# Nanobody mutations against a bacterial NIPSNAP family protein

Target, a bacterial NIPSNAP family protein (possibly a single domain): MIYEQRTYRVGAGKAPEFLKLYEAEGLEIITKYATLIGCWTTESGPLNSVVFLWAYDDFGHRSAQRAKLAADDAWQAFVPKLLPYLVHQESVFLTPAAFSPHA

Starting nanobody, numbered sequentially along the chain: QVKLEESGGGSVQTGGSLRLTCAASGRLSSNYGMGWFRQAPGKEREFVSGIAWSGTPFGYADSVKGRFTISRDNAKNTVDLQMNSLKPEDTAIYYCAAWSLSLEIGPGEPLAYWGQGTQVTVSS

Computed backbone of the complex, before any changes:
């Protein structure tokens, strides 16, 4: 099991609007291809950030699922609506420690 | 590495037509969409229309539906926006863009590639 932390920095004050749009139009689509562990906003440090944690079986599974997502017609129509909100994005891959509740 | 250049902007009267062309230089894979955004003075940039590598349009803003048509020529690496029945509210800077359809980006790549923009002005 591998985990991917994706962090989106959005425009100042835009995190609530970004999350509303994502929940209304994107979340059901992307969860067909990936397991959502959690989604948070930052309360300190880099403000105006939204953090998603995703789970996949392995890197091969992630690669296949991201290709399917990119080909999904509903996702293709959704993504351009997000672009005006996005300032920066990061991806960090994580391997769980043995004691992690998500191993 | 990808450069986008818009052409075809200008001034036109209400009810007129314009055709915008975006030429892409550099390599875009089939997991990239292309399309048009616009920004009117004092407003946020909004999505206008997009088209997949296959040439299938995947959206039009409600405000332009039935009046604007997006098309793609992969041999020329161009995307066109035919704008008919233009209204004063269509006045904006129009930007060509290319973006990863999965929001996946490689090392050193931007979230999206943007053109410089072309002005469209529709007078009463």
């Amino acid at each position: 099991m591998i985990y991917e932390q994706r962090t989106y920095r959005v425009g100042a004050g835009k995190a609530p609007e970004f999350l509303k749009l994502y929940e209304a139009e994107g979340l059901e689509i992307i969860t067909k291809y990936a397991t959502l562990i959690g989604c948070w906003t930052t309360e300190s440090g880099p403000l105006n950030s939204v953090v998603f944690l995703w789970a996949y079986d392995d890197f091969g599974h992630r690669s296949a699922q991201r290709a399917k997502l990119a080909a999904d017609d509903a996702w293709q129509a959704f993504v351009p609506k997000l672009l005006p909100y996005l300032v920066h994005q990061e991806s960090v891959f994580l391997t769980p420690a043995a004691f992690s509740p998500h191993a | 590495q990808v450069k986008l250049e818009e052409s075809g902007g200008g001034s036109v009267q209400t009810g007129g037509s314009l055709r915008l062309t975006c030429a892409a230089s550099g390599r875009l894979s089939s997991n990239y969409g292309m399309g048009w955004f616009r920004q009117a003075p004092g407003k946020e940039r909004e999505f206008v229309s997009g088209i997949a590598w296959s040439g299938t349009p995947f959206g039009y803003a409600d405000s332009v539906k039935g009046r604007f048509t997006i098309s793609r020529d992969n041999a020329k690496n161009t995307v066109d926006l035919q704008m008919n029945s233009l209204k004063p509210e269509d006045t904006a800077i129009y930007y060509c863009a290319a973006w990863s359809l999965s929001l996946e980006i490689g090392p050193g790549e931007p979230l999206a590639y943007w053109g410089q923009g072309t002005q469209v002005t529709v007078s009463s």

All structures and binding effects described here were predicted by computation, not measured in a laboratory.

## Trial 1: W to F at position 99

Changing W to F at position 99, in CDR3, was predicted to weaken binding. Both rings lay against the target's helical residues P80 and L83, so the smaller one may have covered this nonpolar patch less fully. The starting design remained the current lead.

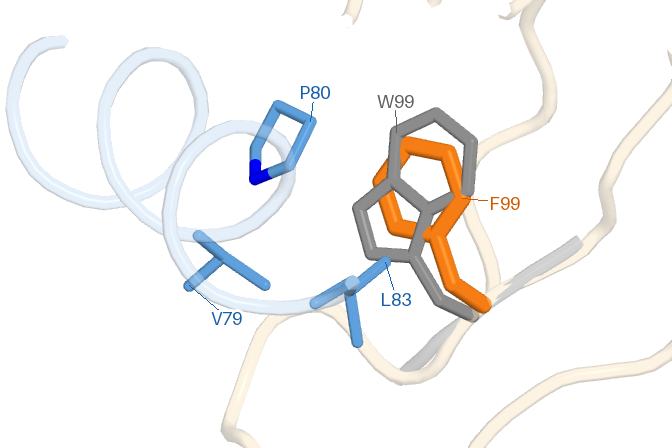
W to F at position 99 near target V79, P80 and L83, with the old side chain gray, the new one orange and target residues blue. Here and below, any dashes link polar atoms that lie close in one sampled model; the description keeps to bonds found in a majority of the models.

## Trial 2: S to W at position 102

The mutation of S to W at position 102, in CDR3, was predicted to be harmful. Like serine, tryptophan touched target A70 and hydrogen-bonded to R66 through its backbone, and it made further contact with R66. However, binder L103 lost its backbone hydrogen bond to target Q89 while gaining contact with L86, suggesting that the bulky ring disturbed the loop.

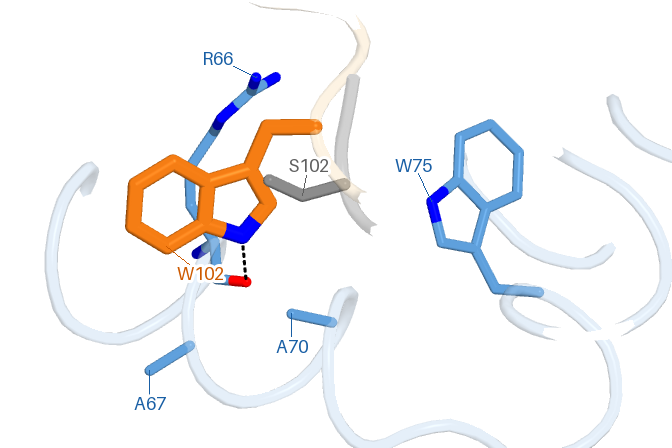
S to W at position 102, with target R66, A70 and W75.

## Trial 3: L to Y at position 103

Replacing L with Y at position 103, in CDR3, was predicted to be damaging. Contact with target V79 survived, but the backbone hydrogen bonds to the strand residues R6 and Q89 disappeared. Binder S102 also left target A70, while binder L111 reached V87. The ring probably kept the loop from seating as before.

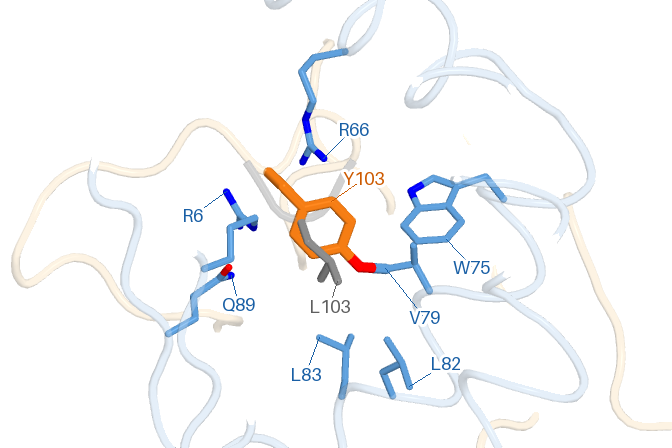
L to Y at position 103, with target R6, V79 and Q89.

## Trial 4: F to L at position 58

The mutation of F to L at position 58, in CDR2, was predicted to be advantageous, and this design became the current lead. Phenylalanine had rested against target Q76, A77 and P80, whereas leucine touched only Q76. Lost contacts do not themselves explain a gain, but a smaller, more flexible side chain may have fitted beside this helix more easily.

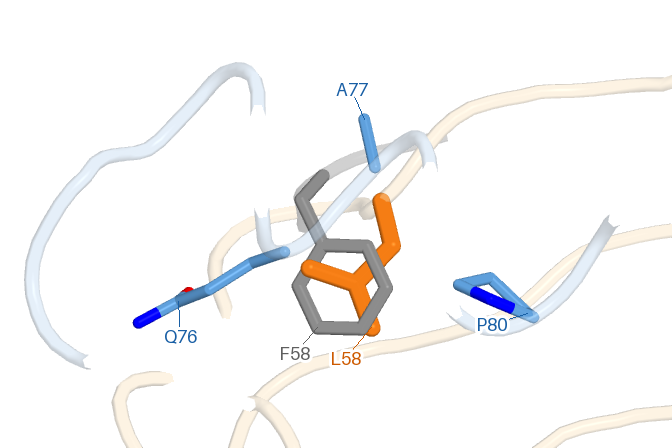
F to L at position 58, with target Q76, A77 and P80.

## Trial 5: N to D at position 31

Changing N to D at position 31, in CDR1, was predicted to be harmless. Neither residue made lasting contact with the target, so the new negative charge had no evident partner. The current lead kept N31.

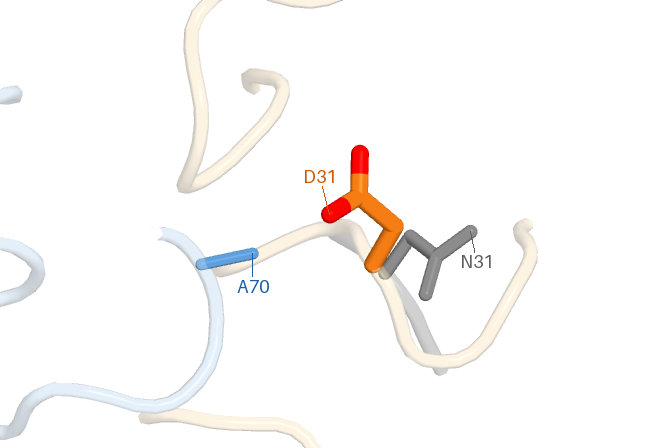
N to D at position 31, with target A70.

## Trial 6: A to V at position 112

Binding was predicted to weaken with the mutation of A to V at position 112, in CDR3. Alanine had no persistent target contact, while valine reached target L83. An added hydrophobic contact does not account for the setback, though the branched side chain might have strained the loop.

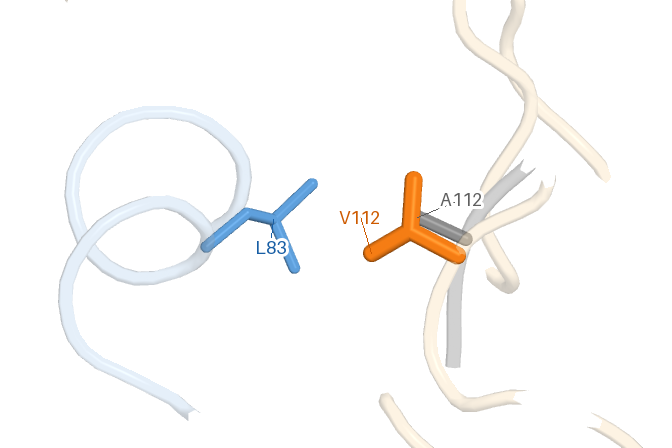
A to V at position 112, with target L83.

## Trial 7: W to F at position 99

The mutation of W to F at position 99, now alongside binder L58, was again predicted to be harmful. Phenylalanine still met target P80 and L83, as tryptophan did. The same result in both backgrounds supported the inference that this patch suited the broader ring.

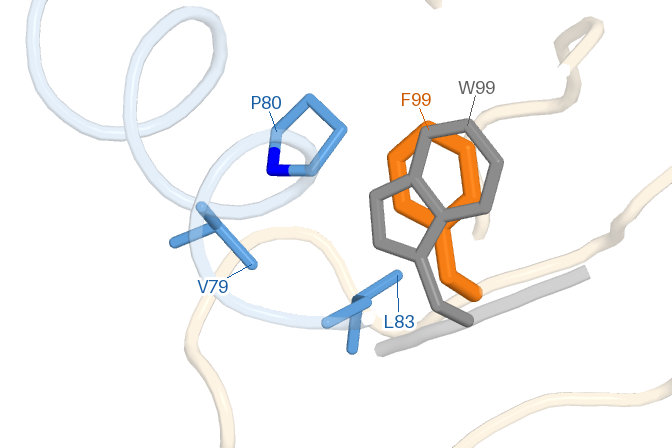
W to F at position 99, with target V79, P80 and L83.

## Trial 8: L to V at position 58

Replacing L with V at position 58 was predicted to be tolerated. Valine preserved the contact with target Q76, and binder L103 picked up one with Y8. A modest aliphatic side chain seemed sufficient here, but with no clear gain, the current lead kept leucine.

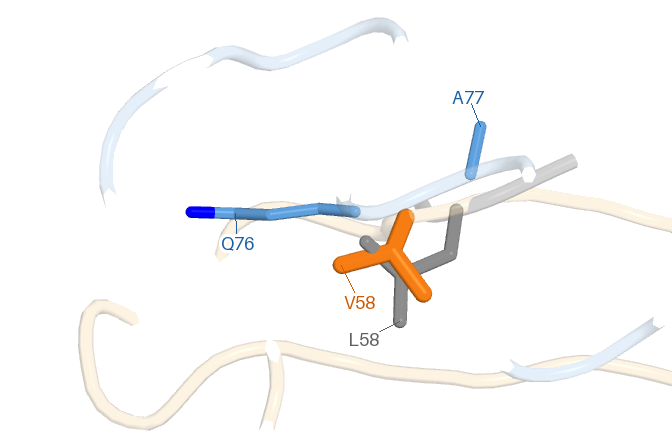
L to V at position 58, with target Q76 and A77.

## Trial 9: S to D at position 102

Changing S to D at position 102 was predicted to leave binding about the same. Aspartate retained the backbone hydrogen bond to target R66 and the contact with A70, and binder L103 again reached target Y8. The small acid apparently fitted, but formed no salt bridge with R66 and was not carried forward.

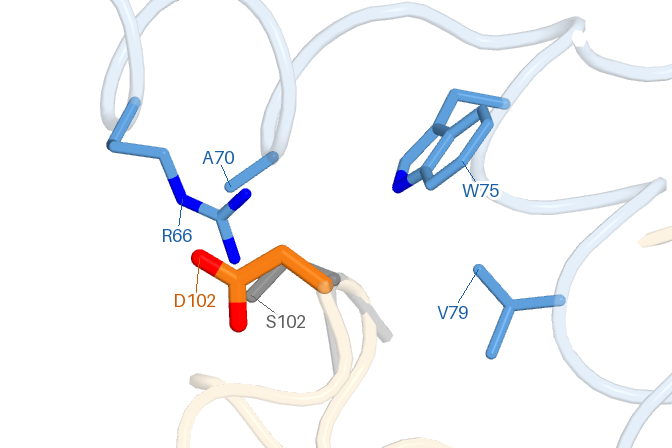
S to D at position 102, with target R66, A70 and W75.

## Trial 10: E to D at position 104

The mutation of E to D at position 104, in CDR3, was predicted to be harmless. Glutamate formed salt bridges with target R62 and R66. Aspartate kept these and added R6, but also sat near the target's negatively charged E4. Attraction and repulsion may have offset each other, and E104 stayed in the current lead.

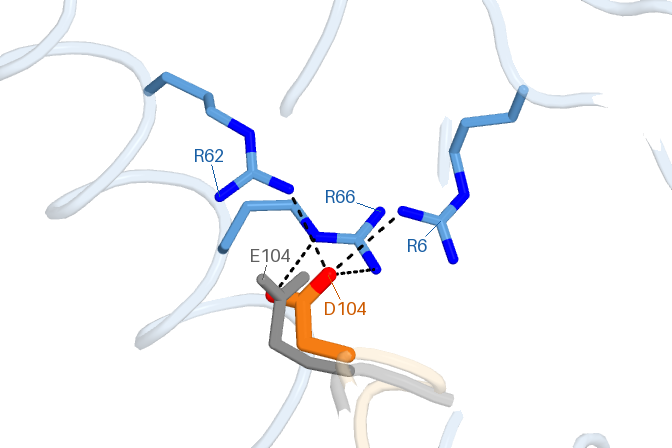
E to D at position 104, with target R6, R62 and R66.

## Trial 11: L to I at position 103

Exchanging L for I at position 103 was predicted to weaken binding. Isoleucine kept the backbone hydrogen bonds to target R6 and Q89 and extended its nonpolar contacts from V79 to L82 and L86. These contacts left the result unexplained, although branching next to the backbone may have been awkward here.

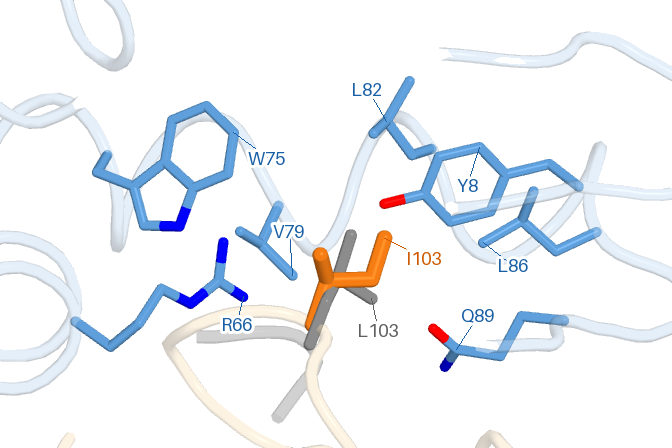
L to I at position 103, with target V79, L82, L86 and Q89.

## Trial 12: L to E at position 103

The mutation of L to E at position 103 was predicted to be tolerated. Glutamate kept the backbone hydrogen bond to target R6 and traded the V79 and Q89 interactions for a hydrogen bond to Y8 and a salt bridge with R66. Meanwhile, binder E104 lost its own bridge to R66, and binder S102 parted from target A70. Gains and losses appeared to balance, and leucine was retained.

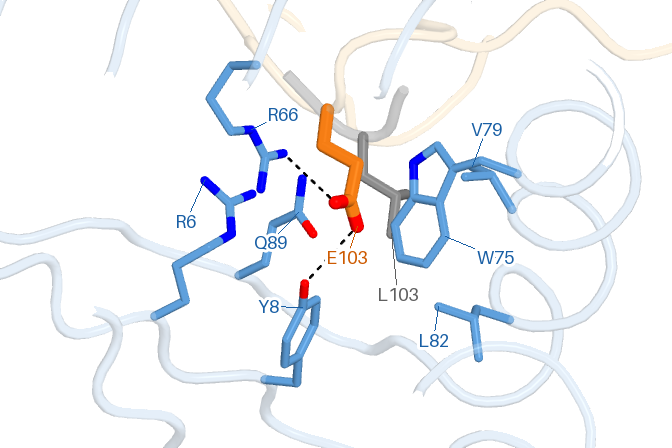
L to E at position 103, with target R6, Y8, R66 and V79.

## Trial 13: L to W at position 58

Changing L to W at position 58 was predicted to be severely damaging. Tryptophan kept leucine's contact with target Q76, hydrogen-bonded to it and reached A77, while binder L101 gained a backbone hydrogen bond to target W75. None of this explained so large a loss. Together with the phenylalanine result, it suggested that aromatic bulk fitted poorly here.

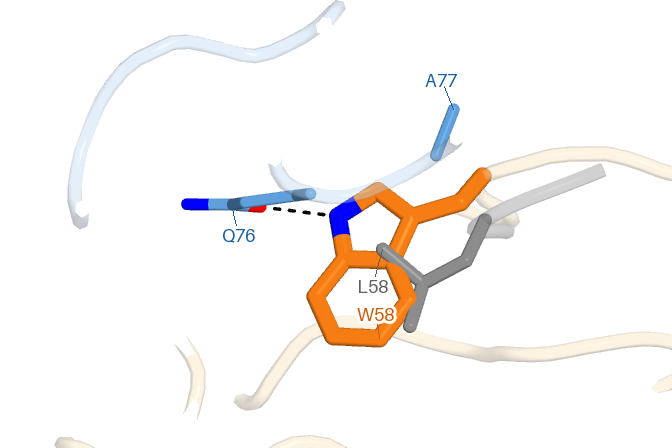
L to W at position 58, with target Q76 and A77.

## Trial 14: L to P at position 58

Replacing L with P at position 58 was predicted to be harmful. Proline lost leucine's contact with target Q76, although binder T56 now touched target D73 and hydrogen-bonded to Q76. Small size alone was evidently not enough, and proline's rigid backbone may have reshaped CDR2.

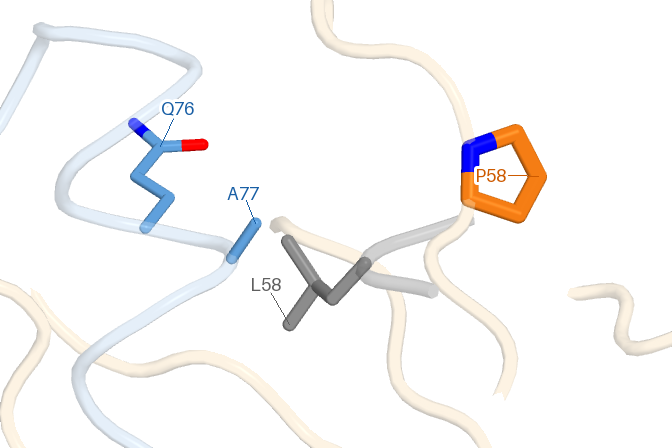
L to P at position 58, with target Q76 and A77.

## Trial 15: S to R at position 102

The mutation of S to R at position 102 was predicted to weaken binding sharply, although the interactions with target R66 and A70 were unchanged. A long, positive side chain beside R66 may have brought both crowding and repulsion. That reading fitted the tolerance of aspartate and the smaller setback with bulky, uncharged tryptophan.

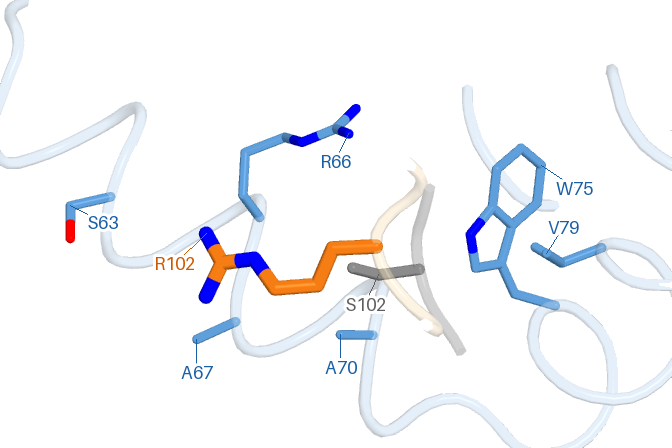
S to R at position 102, with target R66, A70 and W75.

## Trial 16: L to Y at position 101

Changing L to Y at position 101, in CDR3, was predicted to have little effect. Tyrosine kept leucine's contact with target Q76, reached A70 and made a backbone hydrogen bond to W75, while binder S102 lost touch with A70. The site seemed to have room for a ring without profiting from it, and L101 remained.

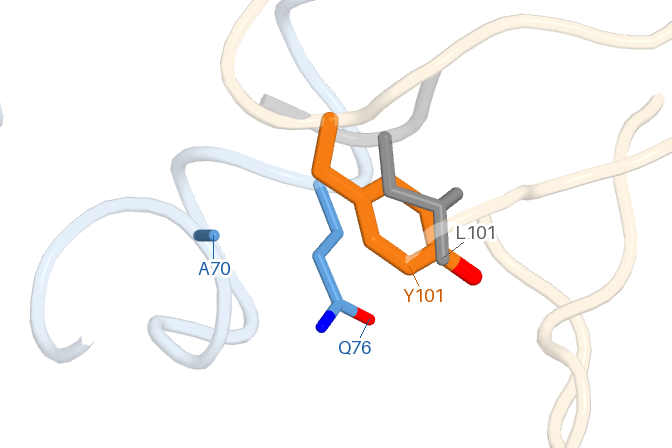
L to Y at position 101, with target A70 and Q76.

## Trial 17: L to P at position 111

Replacing L with P at position 111, in CDR3, was predicted to be harmless. Proline lay against target L86 and Q89, as leucine had, and also met H88. Binder L103 gained contacts with target Y8, L86 and Q89 but lost its backbone hydrogen bond to Q89. The rearrangement looked like an even trade and was not kept.

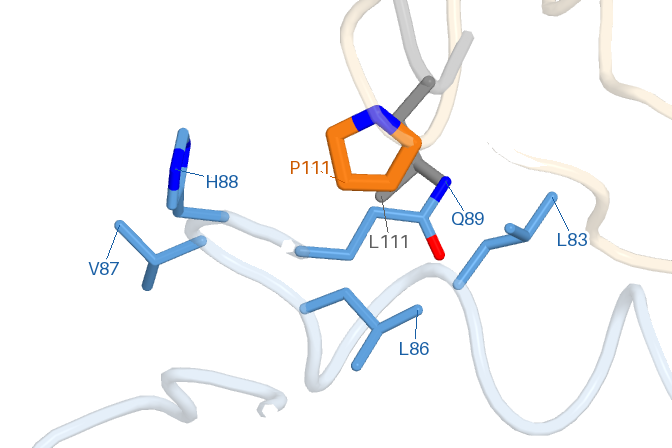
L to P at position 111, with target L86, H88 and Q89.

## Trial 18: A to K at position 52

The mutation of A to K at position 52, in CDR2, was predicted to strengthen binding. Alanine had only grazed target Q76, whereas lysine hydrogen-bonded to it and formed a salt bridge with D73. Its length and positive charge probably let it reach polar partners that a methyl group could not. This design became the current lead.

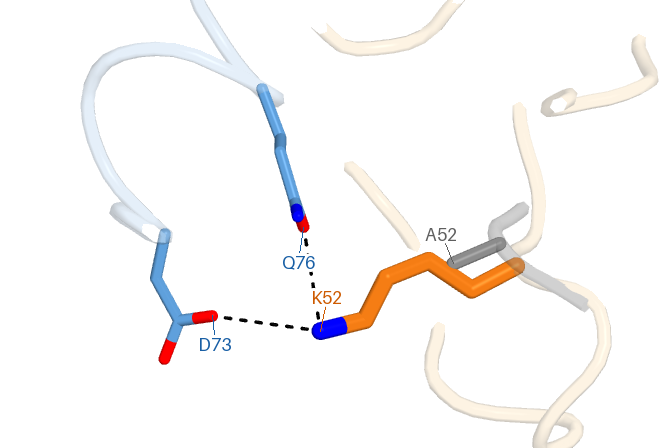
A to K at position 52, with target D73 and Q76.

## The resulting design

The best design carried F to L at position 58 and A to K at position 52. It was predicted to bind better than the starting nanobody, with moderate confidence in the modelled interface.

Final sequence: QVKLEESGGGSVQTGGSLRLTCAASGRLSSNYGMGWFRQAPGKEREFVSGIKWSGTPLGYADSVKGRFTISRDNAKNTVDLQMNSLKPEDTAIYYCAAWSLSLEIGPGEPLAYWGQGTQVTVSS

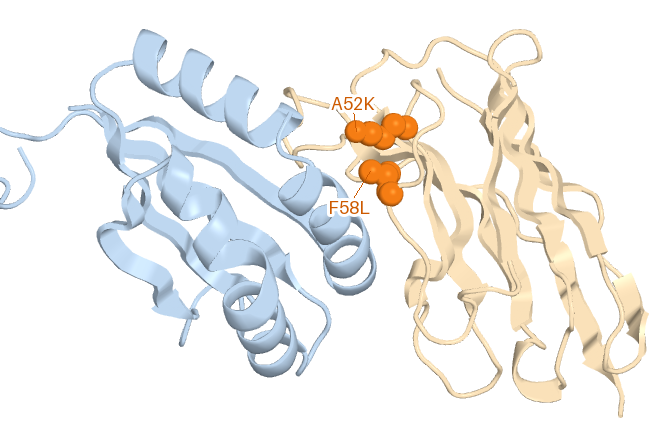
The whole final complex, with the target pale blue, the binder pale orange and the side chains that differ from the start as orange spheres.

## What the predictions favored

The predictions favored a broad aromatic side chain on target P80 and L83, where binder W99 outperformed phenylalanine. Framework F37 and F47 shared that nonpolar surface, and binder E44 paired with target K14, though none of these was varied. Beside target D73 and Q76, they favored lysine at binder position 52 and leucine or valine at 58.

Near the target's R6, R62 and R66, either acid served at binder position 104, and position 102 suited a small neutral or acidic residue. Binder L103 touched target V79 and hydrogen-bonded through its backbone to R6 and Q89, and only glutamate matched it among the replacements tried. Binder positions 101, against target Q76, and 111, against target L86, H88 and Q89, accepted tyrosine and proline respectively in place of leucine.

The predictions argued most strongly against tryptophan at binder position 58 and arginine at 102. They also disfavored phenylalanine or proline at 58, tryptophan at 102, tyrosine or isoleucine at 103, and valine at 112. Extra contacts often accompanied weaker predicted binding, so matching size and charge to each site appeared to matter more than touching more of the target.